# Mutating a minibinder against an acyl carrier protein

A serine at the start of a helix, in an Asp-Ser-Val motif, is the landmark of this site on an acyl carrier protein from Roseobacteraceae. In proteins of this family, that serine normally carries the phosphopantetheine arm. All structures and binding outcomes here come from computer prediction, and none has been measured in an experiment.

Target sequence: MMEKRVKEWMISYIASVLDCEAETIEADATFDILGLDSVEAVIMAGLMEEEFRVAIDPLELYENPSIAAFAAHFVKQHAQTGSEAGTPA

Starting binder: PSERERFLRFRRRLREALEALLRDEEIDPKLRELARRALEVITSARDLDDFRRRFNEAADEYLRRNGIEHTNEQREYILMYLASLGRRRAQ

Modelled complex:
Amino acid sequence: MMEKRVKEWMISYIASVLDCEAETIEADATFDILGLDSVEAVIMAGLMEEEFRVAIDPLELYENPSIAAFAAHFVKQHAQTGSEAGTPA
Amino acid sequence: PSERERFLRFRRRLREALEALLRDEEIDPKLRELARRALEVITSARDLDDFRRRFNEAADEYLRRNGIEHTNEQREYILMYLASLGRRRAQ
Repeated sequence: MMEKRVKEWMISYIASVLDCEAETIEADATFDILGLDSVEAVIMAGLMEEEFRVAIDPLELYENPSIAAFAAHFVKQHAQTGSEAGTPA
Repeated sequence: PSERERFLRFRRRLREALEALLRDEEIDPKLRELARRALEVITSARDLDDFRRRFNEAADEYLRRNGIEHTNEQREYILMYLASLGRRRAQ
């Protein structure tokens, strides 16, 4: 499921940035509560563009400011065009 | 990715966005000045913390000159806004 993949990627990435265990990362906490600022948000948006090969506007993270909120948004905005749908061709 | 890789990627992407934004002759002149200052800062910054400190000073100056209350929310929003605007123009 793409939503789970996005959540897991973000949890792993944020845990790495904060040098903490993945299980301490609360998916419903806002990024600023987790300790990520706008610099980190812009970096993360760019890394996600490359990982998932979709265009991500940094303001999408501002408008969806938690892992859970952004992953749900991501599926609705970027994955619904069939990249993850499993259609063989 | 390493801290250095994250910084170099941030610098490349932000410079591309700001350069694209600065090519737009119709942006607000005060925003253009902030974008120009941000480009100077990211080009010379040694690392992310150096960029954070120096960009926040530029953002505060911009907000003061425009009579806008400079809160943490406004500073955080401004960077993402600049990146978004530049990105849309680069696309």

On the target, Ser38 leads into a hydrophobic stretch formed by Val39, Val42, Ile43 and Leu47, with acidic residues at either end and Pro58, Leu59, Leu61 and Tyr62 alongside. The 91-residue binder meets this surface with helices 1, 3 and 4. Each design is made from the running best, initially the starting binder, and compared with it.

## Methionine 80 to lysine, alanine 83 to isoleucine

Q: What happens when the binder's helix 4 takes Lys80 and Ile83?

A: Predicted binding is greatly reduced. Met80 lies against the target's Ser38, Ala41, Leu61 and Tyr62, and Ala83 against Val42 and Pro58, but the mutant cannot be placed reliably. A buried charge or a crowded isoleucine could be responsible.

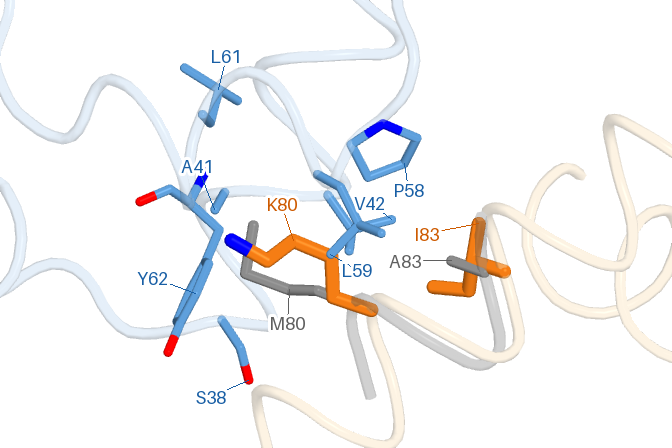
Lys80 and Ile83 are laid onto the earlier pose near target Val42, Pro58 and Tyr62, with old side chains gray, new ones orange and target residues blue. Throughout, dashed lines are the polar contacts of just the one model drawn; the text goes by what most predictions agree on, which may be fewer bonds.

## Phenylalanine 10 to leucine, arginine 12 to leucine

Q: How does helix 1 fare with leucines at 10 and 12?

A: The design comes out far behind in the prediction, with an uncertain pose. The binder's Phe10 covers target Val39, Val42 and Ile43, while Arg12 only grazes Glu50. Losing the ring is the likelier cause, though this pair cannot establish that.

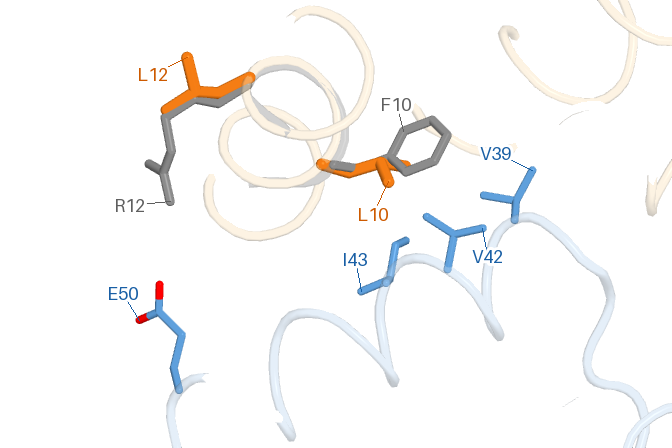
Leu10 and Leu12 are laid onto the earlier pose beside target Val39, Val42, Ile43 and Glu50.

## Phenylalanine 10 to tyrosine

Q: What does adding a hydroxyl to the binder's Phe10 do?

A: It is predicted to be very harmful, and no dependable pose emerges. The target's Val39, Val42 and Ile43 offer only hydrocarbon side chains, so the hydroxyl may lack both room and a hydrogen-bond partner.

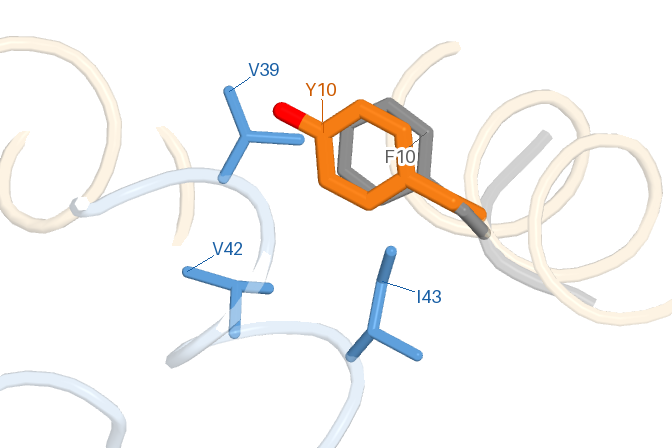
Tyrosine replaces Phe10 beside target Val39, Val42 and Ile43.

## Arginine 9 to asparagine, arginine 87 to tyrosine

Q: What follows when Asn9 and Tyr87 replace these binder arginines?

A: The modelled interface deteriorates severely, leaving the pose in doubt. Arg9 pairs with target Glu50 and rests on Leu47. Arg87 pairs with Glu49, touches Ala55 and hydrogen-bonds to the Ile56 backbone. Neither replacement can form a salt bridge, but their separate effects are unknown.

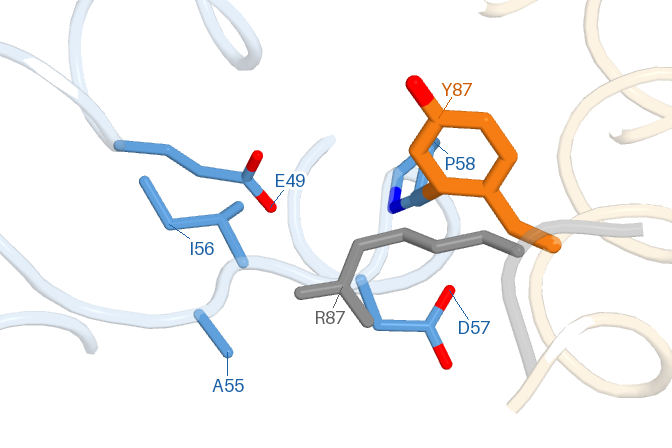
Tyrosine replaces Arg87 near target Glu49, Ala55 and Ile56.

## Serine 84 to alanine, arginine 87 to proline

Q: How do Ala84 and Pro87 affect the end of helix 4?

A: Predicted binding is sharply reduced. Ala84 still touches target Leu59 but lacks serine's hydrogen bond to Asp57. Pro87 keeps no lasting contact, giving up Glu49, Ala55 and Ile56. Proline also tends to disrupt helices, so several causes are possible.

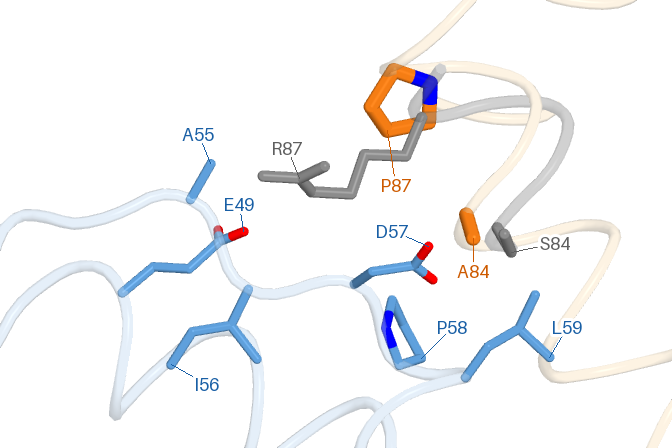
Ala84 and Pro87 appear with target Glu49, Ile56, Asp57 and Leu59.

## Arginine 52 to aspartate

Q: What does reversing this charge on helix 3 do?

A: The design falls far behind in the prediction. The binder's Arg52 forms salt bridges with target Asp37 and Glu40. Asp52 still touches Val39 but puts a negative charge beside Asp37, which probably repels it. The binder's Glu76 also loses its hydrogen bonds to Ser38.

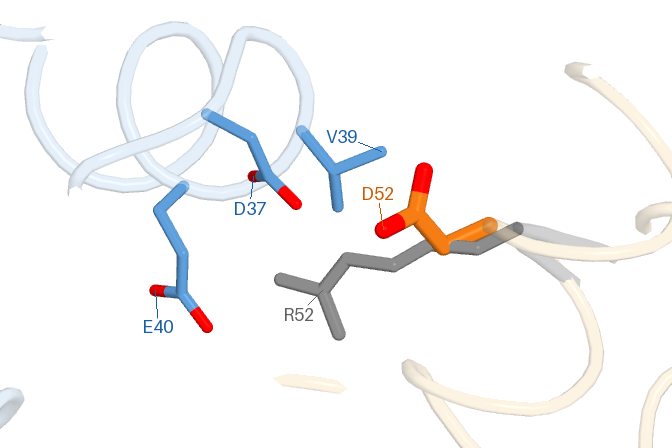
Aspartate replaces Arg52 near target Asp37, Val39 and Glu40.

## Arginine 88 to threonine

Q: What is the effect of threonine at 88, near the binder's C terminus?

A: Predicted binding is essentially unchanged. Arg88 only brushes target Asp57, and Thr88 makes no persistent contact, so there seems little to lose. The mutation is not carried forward.

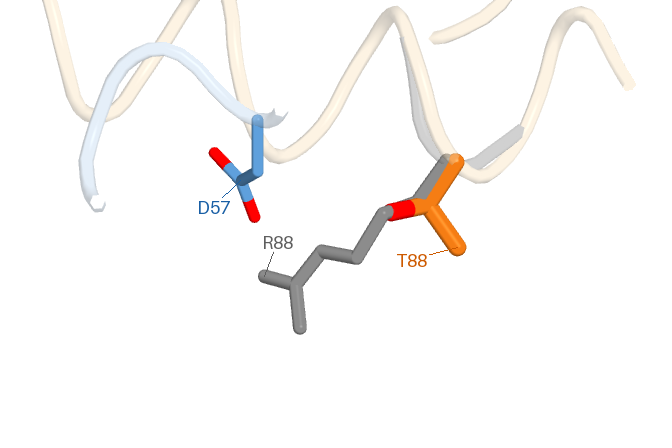
Threonine replaces Arg88 near target Asp57.

## Arginine 6 to glutamine, phenylalanine 10 to tyrosine

Q: What happens when Gln6 accompanies Tyr10 on helix 1?

A: The pair is predicted to be very harmful and gives no trustworthy pose. The binder's Arg6 pairs with target Glu40, hydrogen-bonds to Tyr13 and lies over Val17 and Ile43. Glutamine removes its charge, but Tyr10 alone already unsettles the prediction, so Gln6 cannot be judged.

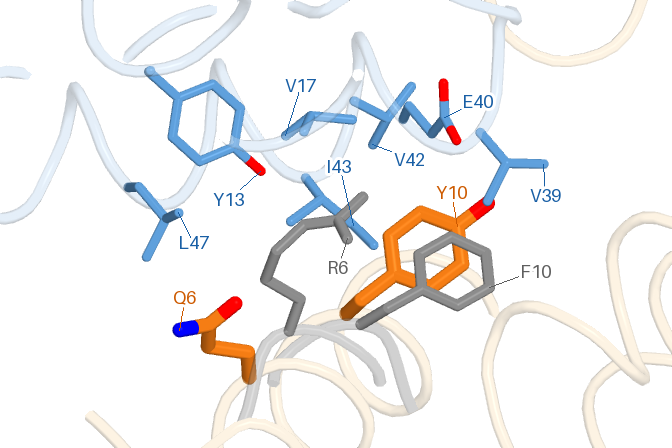
Gln6 and Tyr10 appear with target Tyr13, Val17, Val39, Glu40 and Ile43.

## Serine 84 to lysine

Q: How does a lysine at binder position 84 fare beside the target's Asp57?

A: The modelled interface deteriorates badly. Lys84 touches Asp57 and Leu59, but forms neither a salt bridge nor serine's hydrogen bond. The binder's Met80 shifts from target Ala41 and Leu61 toward Pro58 and Leu59, suggesting that the longer side chain displaces helix 4.

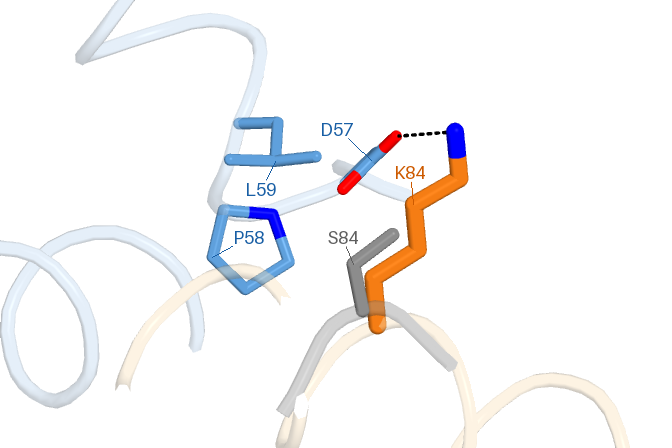
Lysine replaces Ser84 beside target Asp57, Pro58 and Leu59.

## Leucine 79 to lysine

Q: What comes of putting a charge at position 79 in helix 4?

A: Predicted binding is heavily reduced, and the binder's placement becomes unreliable. Leu79 sits against target Ser38 and Val39, where lysine would probably shed water without finding a compensating charge.

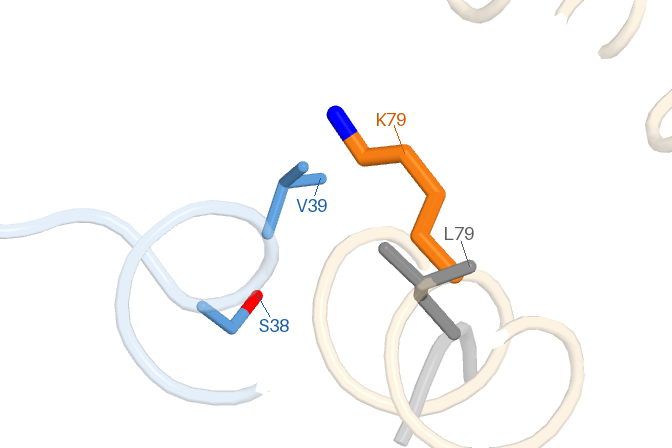
Lysine replaces Leu79 beside target Ser38 and Val39.

## Serine 84 to methionine

Q: What about a long, uncharged side chain at binder position 84?

A: This design lands far behind in the prediction. Met84 touches target Asp57 without a hydrogen bond and leaves Leu59, while the binder's Met80 shifts as it does with Lys84. Alanine, lysine and methionine all lose the hydrogen bond, which suggests that it matters, although alanine appears only in a double mutant.

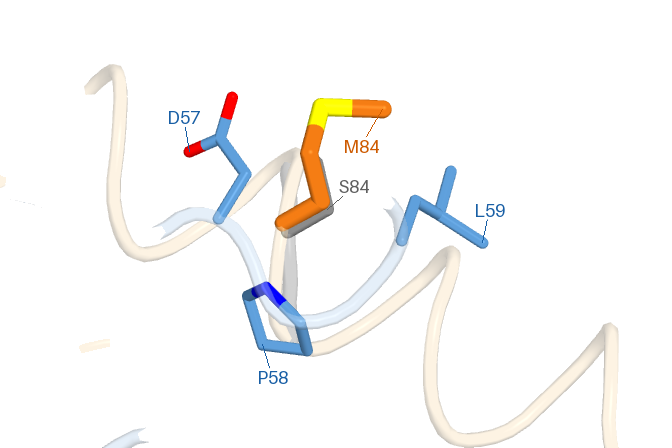
Methionine replaces Ser84 beside target Asp57, Pro58 and Leu59.

## Tyrosine 77 to tryptophan

Q: How does a larger ring at 77 affect helix 4?

A: Predicted binding is reduced. The binder's Tyr77 reaches target Leu59 and Tyr62, whereas Trp77 keeps only Tyr62. The bigger ring seems to fit this surface less well.

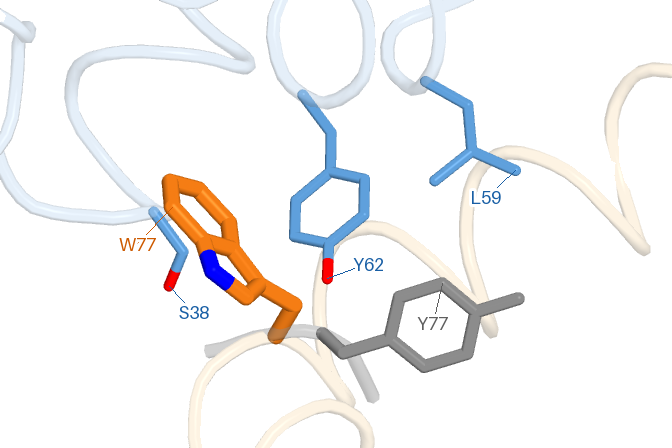
Tryptophan replaces Tyr77 near target Leu59 and Tyr62.

## Arginine 6 to lysine, glutamate 76 to leucine

Q: What happens with Lys6 in helix 1 and Leu76 in helix 4?

A: The modelled interface deteriorates greatly. Lys6 loses the salt bridge to target Glu40 and only skims Tyr13, Ile43 and Leu47. Leu76 removes a negative charge near Asp37, but also glutamate's hydrogen bonds to the side chain and backbone of Ser38. Any relief from repulsion is apparently outweighed by the combined losses.

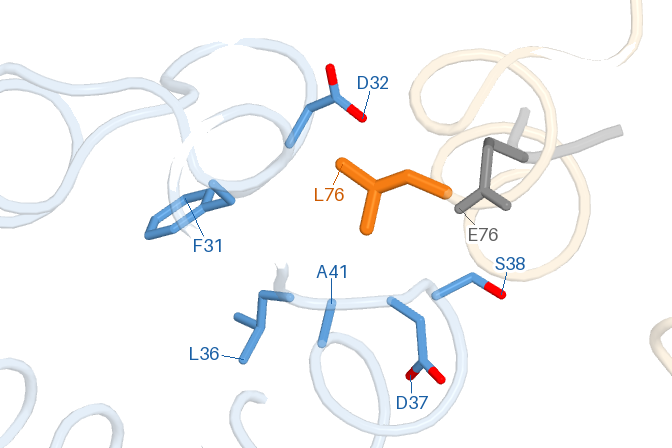
Leucine replaces Glu76 beside target Asp37 and Ser38.

## Arginine 6 to aspartate, phenylalanine 51 to glutamate

Q: What do acids at binder positions 6 and 51 do?

A: They are predicted to be very harmful together, and the pose is unresolved. Asp6 would face target Glu40, arginine's former partner, while Glu51 on helix 3 would put a charge where phenylalanine meets Val39. Either mismatch could be responsible.

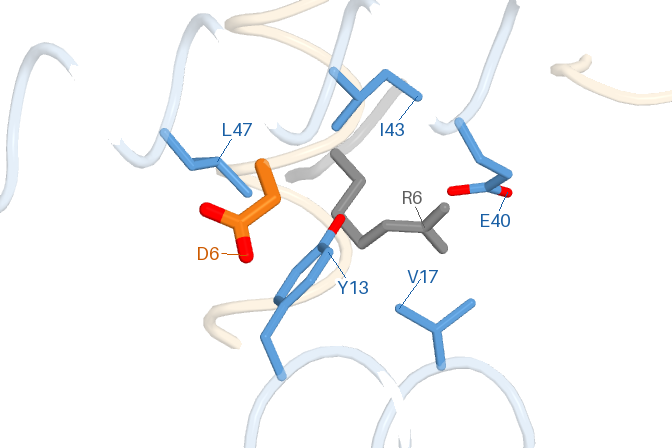
Aspartate replacing Arg6 is laid onto the earlier pose near target Tyr13, Glu40 and Ile43.

## Arginine 52 to asparagine

Q: How does a neutral, polar residue fare at binder position 52?

A: It comes out far behind in the prediction. Asn52 hydrogen-bonds to target Asp37, but the salt bridges and the Val39 contact disappear, and the binder's Glu76 again loses its bonds to Ser38. Taken with Asp52, this suggests that avoiding repulsion is insufficient and that arginine's charge and reach are important.

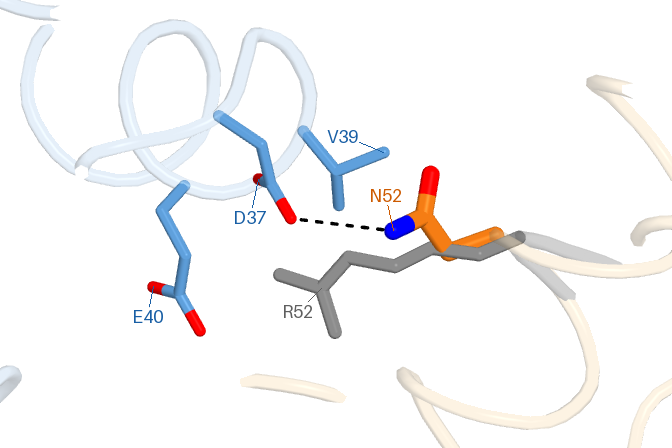
Asparagine replaces Arg52 near target Asp37, Val39 and Glu40.

## Arginine 6 to lysine, arginine 13 to asparagine

Q: What results from Lys6 and Asn13 in the binder's helix 1?

A: Predicted binding is reduced. Here Lys6 keeps the salt bridge to target Glu40 and the Ile43 contact, but misses Tyr13 and Val17. Asn13 gives up arginine's contacts with Gly46 and Glu49 and finds no stable replacement. Both side chains are shorter, and either loss may contribute.

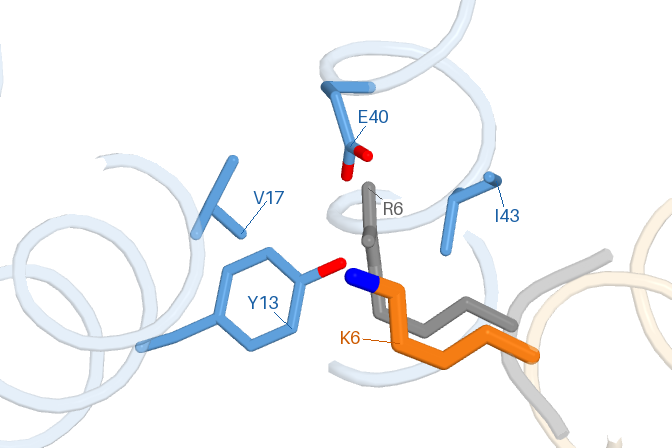
Lysine replaces Arg6 near target Tyr13, Val17, Glu40 and Ile43.

## Arginine 9 to phenylalanine

Q: What does an aromatic ring do at binder position 9?

A: Predicted binding is improved, and this design becomes the running best. Phe9 gives up the salt bridge to target Glu50 but lies against Gly46, Leu47 and Glu50. Glycine has no side chain, leaving a flat patch that a ring can plausibly cover well. The binder's Arg13 leaves Gly46 and now pairs with Glu50 as well as Glu49, which may offset the lost bridge.

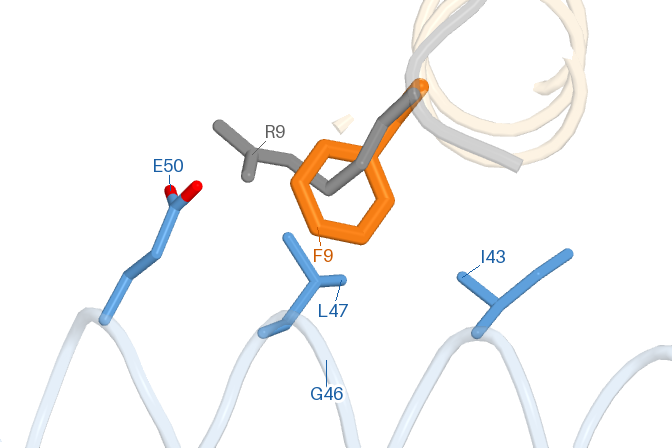
Phenylalanine replaces Arg9 beside target Gly46, Leu47 and Glu50.

## Phenylalanine 51 to leucine

Q: With Phe9 carried forward, what does leucine at 51 do to helix 3?

A: It is predicted to be harmful. Phe51 rests on target Val39, which Leu51 scarcely reaches, and the neighbouring binder Arg52 also loses Val39. Hydrophobicity alone seems insufficient without the ring's reach.

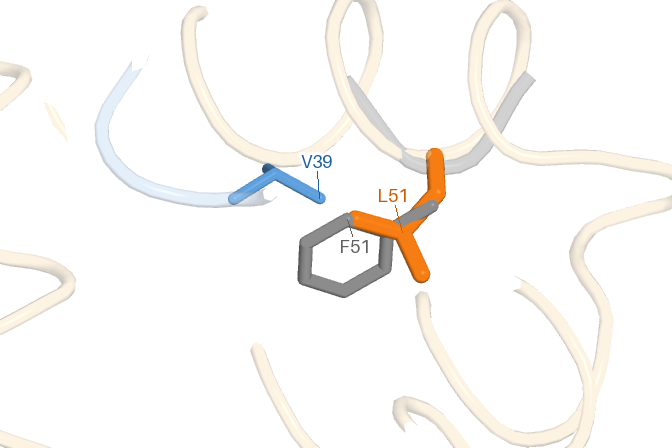
Leucine replaces Phe51 beside target Val39.

## Arginine 13 to tyrosine, methionine 80 to tyrosine

Q: How does the Phe9 design fare with tyrosines at 13 and 80?

A: The modelled interface improves, making this the running best. The binder's Tyr13 trades salt bridges with target Glu49 and Glu50 for packing against Val42 and Gly46. Tyr80 keeps methionine's contacts with Ser38, Ala41, Leu61 and Tyr62 and adds Pro58. The binder's Leu79 gains Val42, while Arg87 lets go of Ala55 and Ile56. Broader nonpolar coverage may explain the gain, but neither tyrosine can be credited separately.

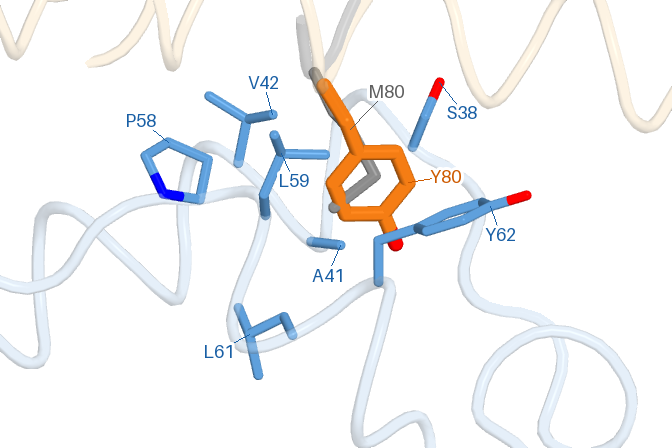
Tyrosine replaces Met80 among target Ser38, Ala41, Pro58, Leu61 and Tyr62.

## The resulting design

The best design overall carries arginine 9 to phenylalanine, arginine 13 to tyrosine and methionine 80 to tyrosine. It comes out far ahead of the starting binder in the prediction, with a confidently modelled interface.

Final binder: PSERERFLFFRRYLREALEALLRDEEIDPKLRELARRALEVITSARDLDDFRRRFNEAADEYLRRNGIEHTNEQREYILYYLASLGRRRAQ

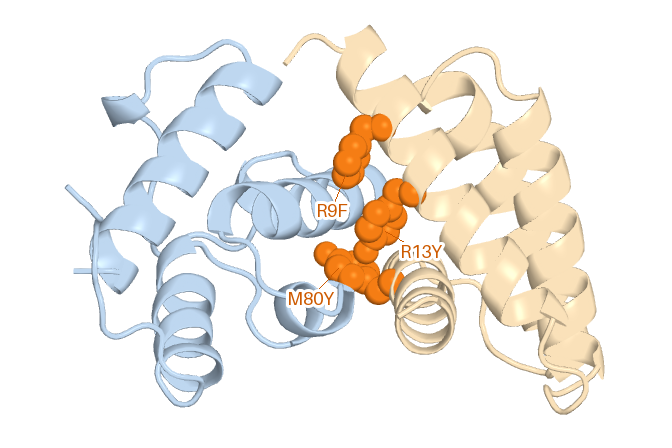
The final complex shows the target in pale blue, the binder in pale orange and the mutated side chains as orange spheres.

## What this target wants from a binder

The predictions favor aromatic and hydrophobic cover along the target helix that begins at Ser38. Binder Phe10 lies over Val39, Val42 and Ile43, with Phe51 and Leu79 also against Val39. Phe9 suits the patch at Gly46 and Leu47, and Tyr77 spans Leu59 and Tyr62. Tyrosines at binder positions 13 and 80 are favored as a pair.

Around this core, the predictions favor specific polar partners: Arg52 for the target's Asp37 and Glu40, and a small, hydrogen-bonding Ser84 for Asp57. On evidence from double mutants only, they also favor keeping Arg6 for Glu40, Glu76 for Ser38 and Arg87 for Glu49. Position 88 appears tolerant.

The modelled results argue against charges on the hydrophobic core, acids facing the target's acids, a hydroxyl on the ring at 10, a smaller side chain at 51, a larger ring at 77 and long side chains at 84. A salt bridge can be worth trading for close packing, as at position 9, but the predictions favor leaving those of Arg52 in place.